User: This 92-residue minibinder is designed against the bacterial UPF0235 protein DDZ40_04845. How does it sit on its target?

Starting design: MSKKEIKKQLRKSAKEIFRLVIRESNLSESDKEALYGEYLQPEYEEEELTEEDFEQMVELFDKLKGYLNKKGKKELDKLTKKYKKILKKLKQ

Target: MNVEIRVIPNAKKNAITRTGDGITVRLTALPLEGRANEELIRYLSDVLKVRKSAIRIVRGEKNRRKVLDIPIDEKLLHTLLGDPV

Folding the sequences together gives this model.
């Protein structure tokens, strides 16, 4: 499915939170040399239990707001991340 | 001064630093574009950032300093001191 996320690079810890306005992913990677996007894919692969090669950035590769194609469904997304807060 | 106002000043101060780095650094054009997209887009200034997020910016500024010439390094030090002064107000 396509998932819209907001990315915050250069954070102290990797974290994923679900809010009323969407999903926010904090990453420790710096926003240089493609490191943030590489870390995003790696972190989501680990959290969502999907292969890195199955995660693609569809839109917003160089923007905070990105759309990713991830091989999950809404039920699994709710199970892993919970309801919006 | 409210924490919301202090955070607004921190973002303004950080933008000053990113403008300096984009203008004066030897970063690749791809990296300059990434910094612009992350920190200088006219998206909402009200991005929900924590106190910790603002503290971590000092580490990024130190890393970016390595891409500046001697004159740019001196200016970045000046702007970083300004940022840290504002940050101190946020850390009660």
């Amino acid at each position: 499915m396509n998932v819209e996320i907001r990315v915050i690079p250069n954070a102290k810890k990797n974290a994923i939170t679900r809010t009323g306005d969407g999903i926010t992913v904090r990453l420790t990677a710096l926003p240089l040399e493609g490191r943030a996007n590489e870390e995003l894919i790696r972190y989501l692969s680990d959290v969502l239990k999907v292969r890195k090669s199955a995660i693609r950035i569809v839109r917003g590769e160089k923007n905070r707001r990105k759309v990713l194609d991830i091989p999950i469904d809404e039920k699994l997304l709710h199970t892993l991340l919970g309801d919006p807060v | 001064m409210s924490k919301k106002e202090i955070k607004k000043q921190l973002r303004k101060s950080a933008k000053e630093i990113f403008r300096l780095v984009i203008r004066e650094s030897n970063l690749s054009e791809s990296d300059k574009e990434a910094l612009y997209g992350e920190y200088l887009q006219p998206e909402y200034e009200e991005e929900e950032l924590t106190e910790e997020d603002f503290e971590q910016m000092v580490e990024l500024f130190d890393k970016l300093k390595g891409y500046l010439n001697k004159k740019g390094k001196k200016e970045l030090d000046k702007l970083t001191k300004k940022y840290k002064k504002i940050l101190k107000k946020l850390k009660q």

Advisor: Mainly through helices 2 and 4. Binder Asp31, Leu35, Tyr39, Leu60, Lys63 and Leu64 gather around the target's largely nonpolar Leu30–Pro31–Leu32 loop. Binder Glu38 and Gln56 meet another target loop, Pro9 to Lys12, and acidic binder side chains pair with target Arg6, Lys12, Arg26, Lys62 and Arg64. Every structure and outcome here is computed, and none is measured.

User: What does Tyr67→Ser in the binder do to the strength of the complex?

Advisor: Nothing notable is predicted. Tyr67, in helix 4, only grazes target Glu33, and serine makes no lasting contact, so the ring probably contributes little. The starting design remains the incumbent, the best so far and the base for each mutant until one beats it.

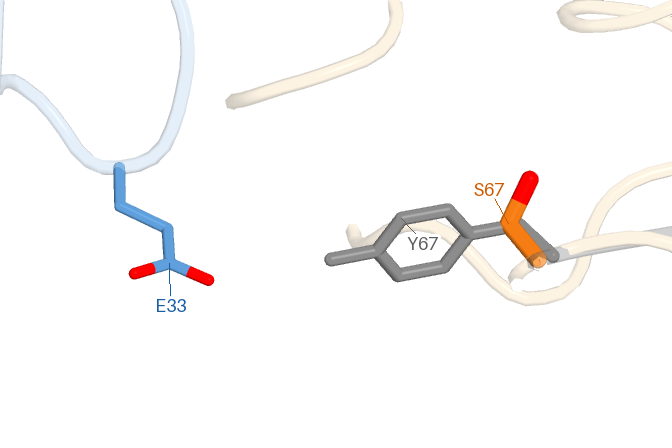
Tyr67→Ser with target Glu33, showing the old side chain in gray, the new in orange and the target in blue. These views use one predicted model apiece and draw its polar contacts as dashes; the text follows the consensus of the predictions, so the two can differ.

User: Should Glu33→Gln be considered a downgrade?

Advisor: No, it is computed to be a lateral move. The binder's Glu33, in helix 2, forms a salt bridge with target Lys62, which neutral glutamine merely brushes. That charge pair appears dispensable.

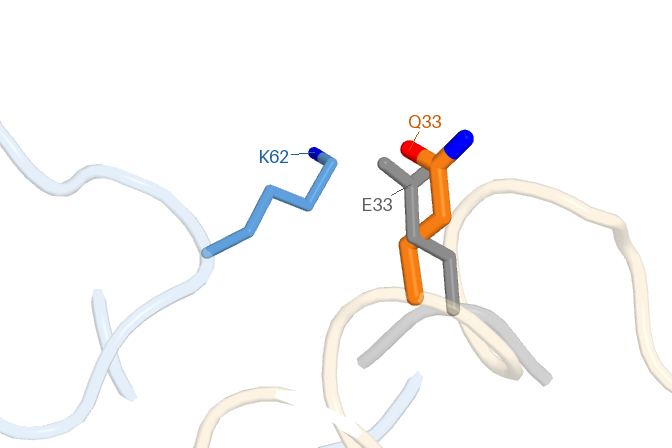
Binder Glu33→Gln with target Lys62.

User: How does Lys63→Phe change affinity?

Advisor: Predicted affinity stays about level. The helix 4 lysine rests against target Leu30, and phenylalanine reaches Leu32 as well. Other contacts come and go, with binder Leu64 losing target Leu32, so the ring may just redistribute the packing.

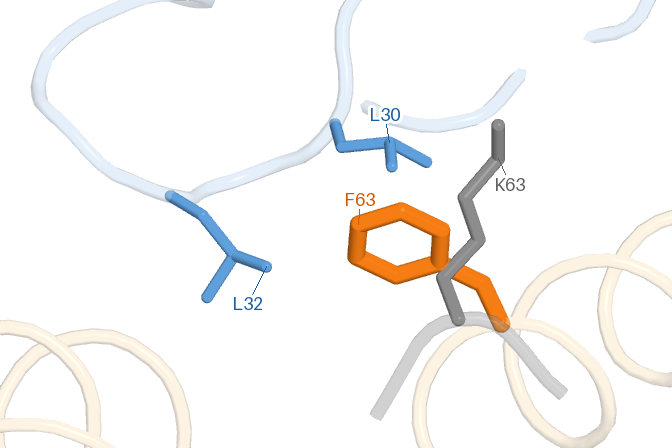
Lys63→Phe with target Leu30 and Leu32.

User: Would you expect Leu35→Phe to help the binder engage?

Advisor: No, it is expected to hinder engagement. Leu35, in helix 2, lies against target Leu32, whereas the mutant cannot be placed reliably on the target. A rigid aromatic ring may be too large for this spot.

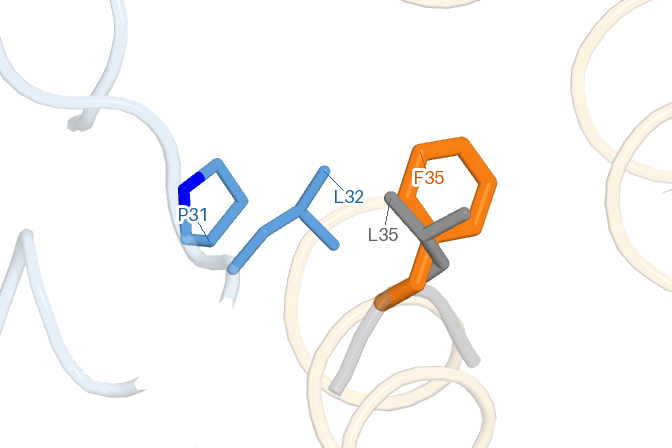
Leu35→Phe with target Pro31 and Leu32.

User: Does the Asp31→Trp mutant hold on more tightly?

Advisor: Seemingly not; its modelled grip loosens. Asp31, in helix 2, touches target Leu32 and Glu33 and hydrogen-bonds to the latter's backbone. Tryptophan's side chain cannot accept such a bond and is much bulkier, though the mutant's arrangement is too uncertain to show which matters.

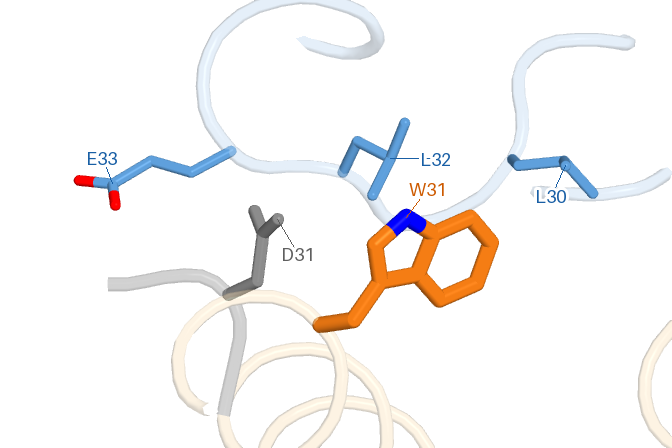
Asp31→Trp with target Leu30, Leu32 and Glu33.

User: And what does Asp31→Leu do to the complex?

Advisor: It weakens it greatly in the prediction, leaving no trustworthy binding geometry. Leucine is close to aspartate in shape and removes a negative charge near target Glu33, yet it too gives up the hydrogen bond. Both substitutions suggest that this bond is worth more than relief from like-charge repulsion.

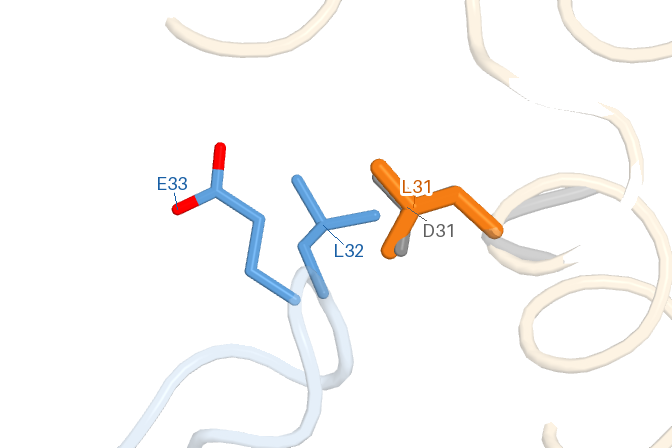
Asp31→Leu, laid onto the earlier design's pose, with target Leu32 and Glu33.

User: Is Gln56→Trp a step down from the incumbent?

Advisor: Yes, a predicted downgrade. Gln56, in helix 4, has a backbone hydrogen bond with target Asn10 and leans on Lys12. The mutant's contacts are unresolved, but the broad indole could crowd that target loop.

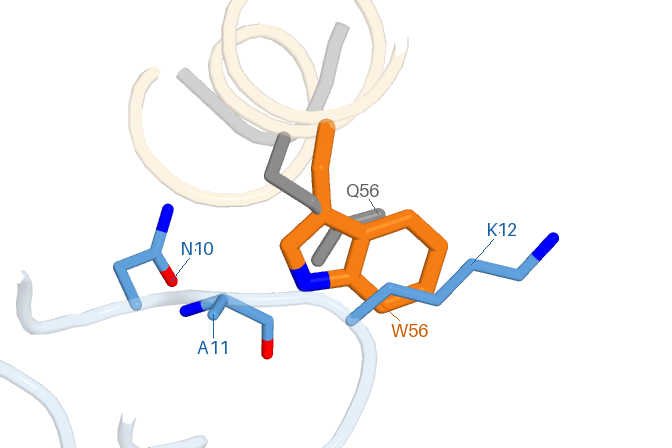
Gln56→Trp with target Asn10, Ala11 and Lys12.

User: How does Leu60→Thr affect affinity?

Advisor: It probably lowers it, going by the prediction. Leu60, in helix 4, meets the nonpolar ring of target Pro31. Threonine is shorter and more polar, so it may cover that ring poorly, although there is no dependable model of this complex.

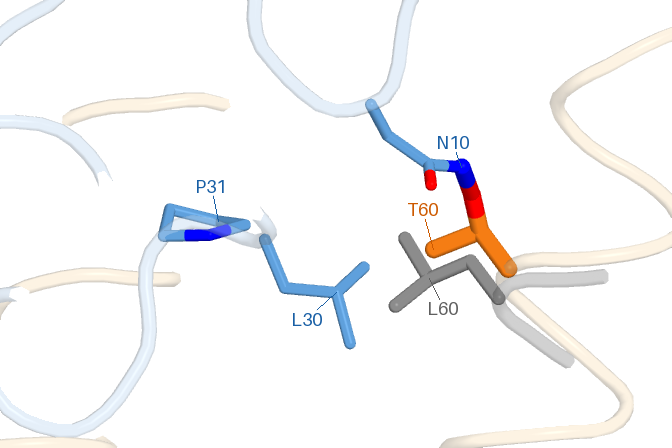
Leu60→Thr with target Asn10, Leu30 and Pro31.

User: Would Leu60→Val help engagement?

Advisor: No, it is also expected to hinder it, and the binder's placement is again doubtful. Valine has threonine's shape without the hydroxyl, so polarity alone cannot explain both results. Each may fall short of target Pro31, and beta-branched residues generally suit helices less well than leucine.

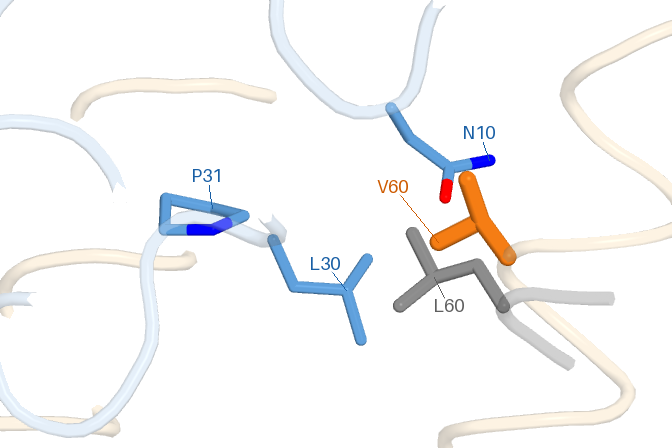
Leu60→Val with target Asn10, Leu30 and Pro31.

User: Does Leu60→Glu give a tighter hold?

Advisor: Apparently not; the computed hold slackens, and no clear binding mode emerges. Glutamate is longer than valine and comfortable in a helix, but it puts a charge where leucine meets target Pro31. The position seems to need both reach and nonpolar character.

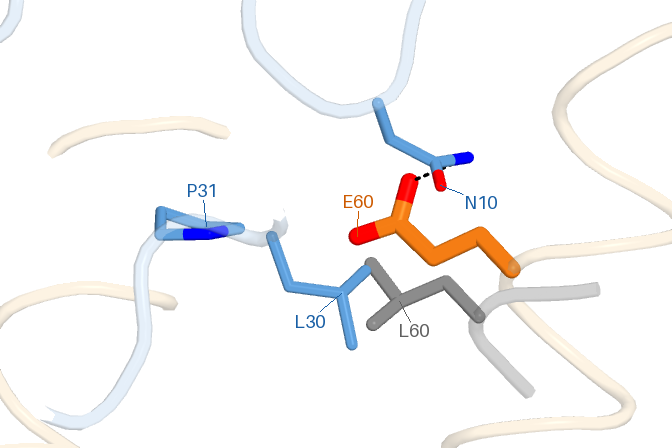
Leu60→Glu with target Asn10, Leu30 and Pro31.

User: What does Met57→Tyr do to binding strength?

Advisor: Nothing much, as modelled. Met57, in helix 4, only skims target Asn10, and tyrosine finds no steady partner. Nearby packing shifts, with binder Tyr67 replacing Leu64 against target Leu32, to no evident benefit. The starting design is still the incumbent.

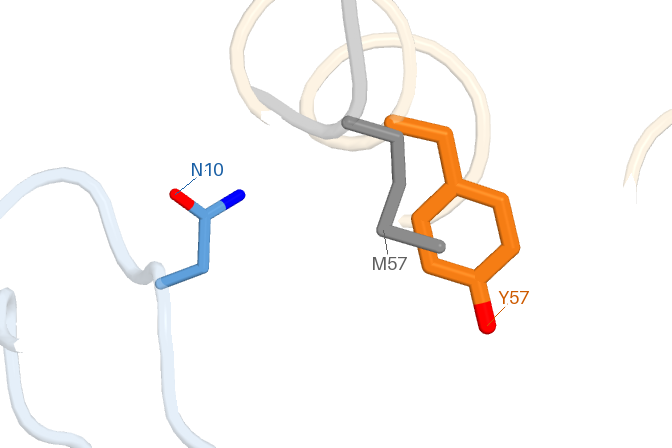
Met57→Tyr with target Asn10.

User: Should Ala34→Thr count as a downgrade?

Advisor: No, it is a predicted upgrade and becomes the incumbent. Ala34, in helix 2, hardly reaches target Pro31, while the larger threonine settles against it. Filling that gap plausibly outweighs the loss of binder Asp31's packing with target Glu33 and binder Glu38's salt bridge to target Arg64.

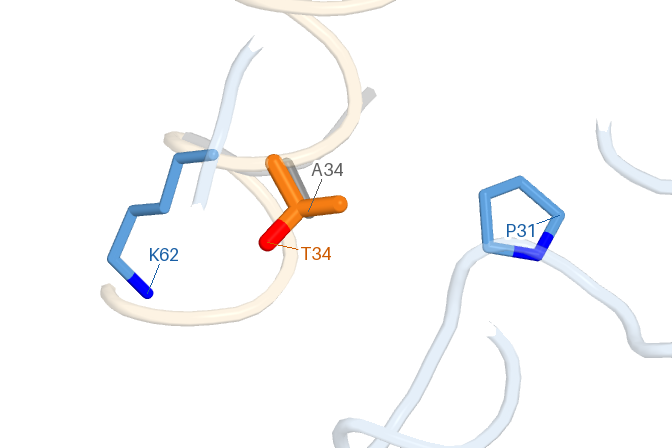
Ala34→Thr with target Pro31 and Lys62.

User: With Thr34 carried forward, how does Leu35→Ile change affinity?

Advisor: Computed affinity is about the same, so leucine stays. Isoleucine trades firm contact with target Leu32 for light touches on Pro31 and Leu32. Binder Leu27 now meets target Leu32 and binder Leu60 meets target Asn10, perhaps compensating. An aliphatic residue of leucine's size seems easier to accommodate than phenylalanine, though that mutant lacks Thr34.

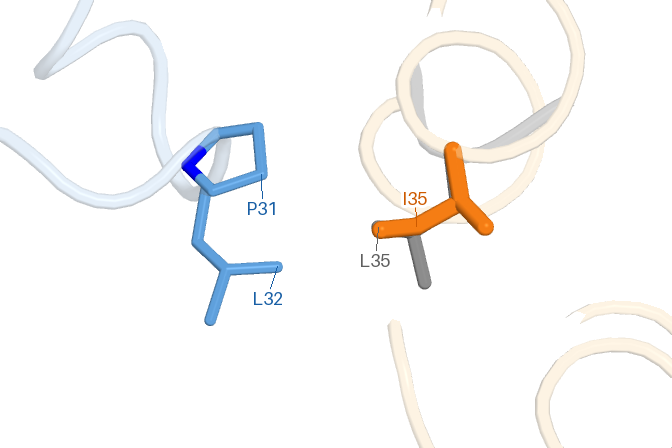
Leu35→Ile with target Pro31 and Leu32.

User: Would you expect Gln56→Met to help?

Advisor: Yes, it is predicted to help, and it joins Thr34 in the incumbent. Methionine keeps the backbone hydrogen bond with target Asn10 and the contact with Lys12, and adds packing against Ala11. A slim, flexible, nonpolar chain can probably follow this loop in a way that bulky tryptophan cannot.

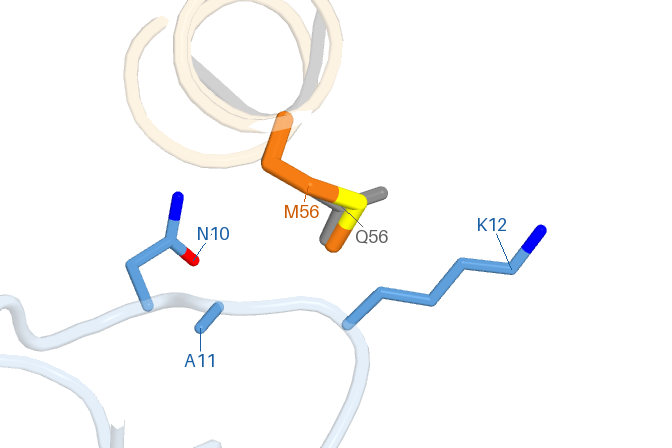
Gln56→Met with target Asn10, Ala11 and Lys12.

User: Does the Gly37→Trp mutant grip more tightly?

Advisor: Seemingly not; its predicted grip loosens, so glycine stays. Gly37, in helix 2, lies just within reach of target Lys62, Asn63 and Arg64, and tryptophan presses against Lys62 and Asn63. The added packing does not explain the decline, though bulk here might obstruct the helix's close approach.

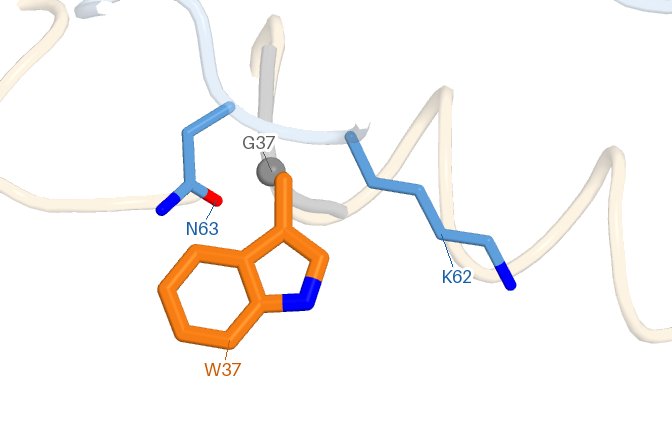
Gly37→Trp with target Lys62 and Asn63.

User: What does Glu43→Asp do to the strength of the complex?

Advisor: Nothing notable in the prediction, and it is not kept. Glu43, in helix 3, has no consistent target partner, and aspartate only flanks target Arg64 and Arg65. Shortening a peripheral side chain while keeping its charge seems to matter little.

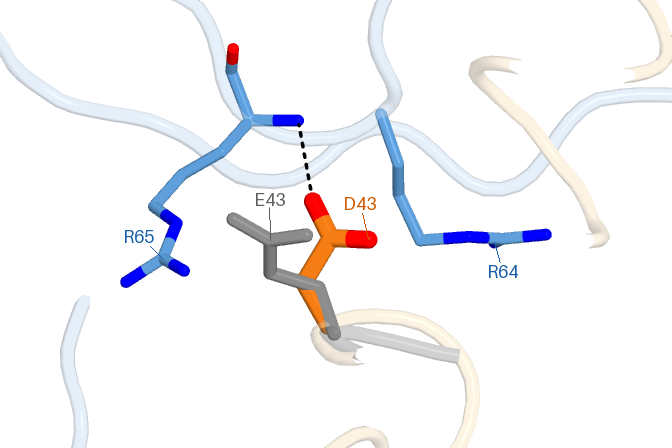
Glu43→Asp with target Arg64 and Arg65.

User: Is Glu38→Tyr a downgrade from the incumbent?

Advisor: No, it is a large predicted upgrade, and it is kept. In the incumbent, this helix 2 glutamate touches target Pro9 and has both a backbone hydrogen bond and, once again, a salt bridge with Arg64. Tyrosine retains the backbone bond, nestles among target Val7, Pro9, Lys62, Asn63 and Arg64, and hydrogen-bonds to Lys66.

Lysine and arginine have long hydrocarbon stems, so a basic patch can welcome an aromatic ring with a polar tip. That fit probably repays the lost charge pair. Elsewhere, binder Glu33 gains a salt bridge to target Lys62, while binder Ser30, Glu47 and Leu60 lose contacts with target Lys62, Ile8 and Pro31, respectively.

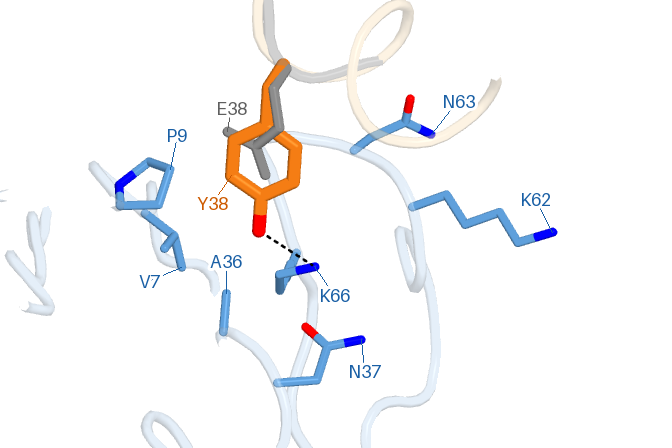
Glu38→Tyr with target Val7, Pro9, Lys62, Asn63 and Lys66 among the residues drawn.

User: Which design is best overall?

Advisor: The Ala34→Thr/Glu38→Tyr/Gln56→Met mutant. It is predicted to be far better than the start, and its interface is modelled with confidence.

Its sequence: MSKKEIKKQLRKSAKEIFRLVIRESNLSESDKETLYGYYLQPEYEEEELTEEDFEMMVELFDKLKGYLNKKGKKELDKLTKKYKKILKKLKQ

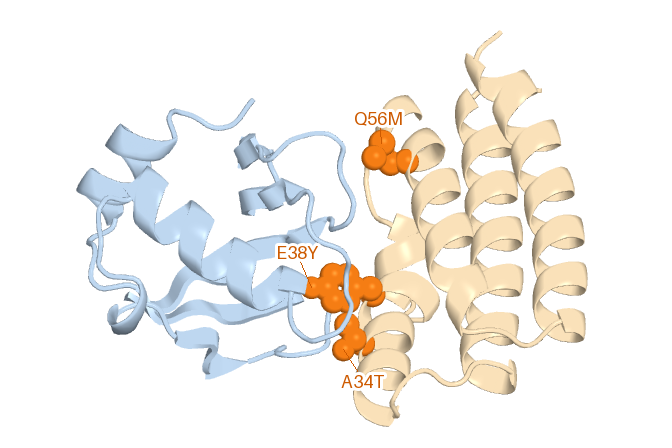
The whole final complex, with the target pale blue, the binder pale orange and the side chains that differ from the start as orange spheres.

User: So what does this target want from a binder?

Advisor: The predictions favor side chains sized to fit its loops. On the binder, that means tyrosine at 38, between the target's Val7–Pro9 and Lys62–Lys66 stretches; threonine at 34, against target Pro31; and flexible, nonpolar methionine at 56, along target Ala11 and Lys12. They also favor keeping Asp31 as a hydrogen-bond partner for the target backbone, a medium aliphatic residue at 35 and glycine at 37. Leucine is preferred at 60, although its contact with target Pro31 does not persist in the final model.

They disfavor tryptophan at binder positions 31, 37 and 56, leucine at 31, phenylalanine at 35, and short beta-branched or acidic residues at 60. The substitutions tried at 33, 43, 57, 63 and 67 make little predicted difference. Despite the target's many basic residues, the salt bridges from binder positions 33 and 38 appear expendable, and close packing seems to count for more.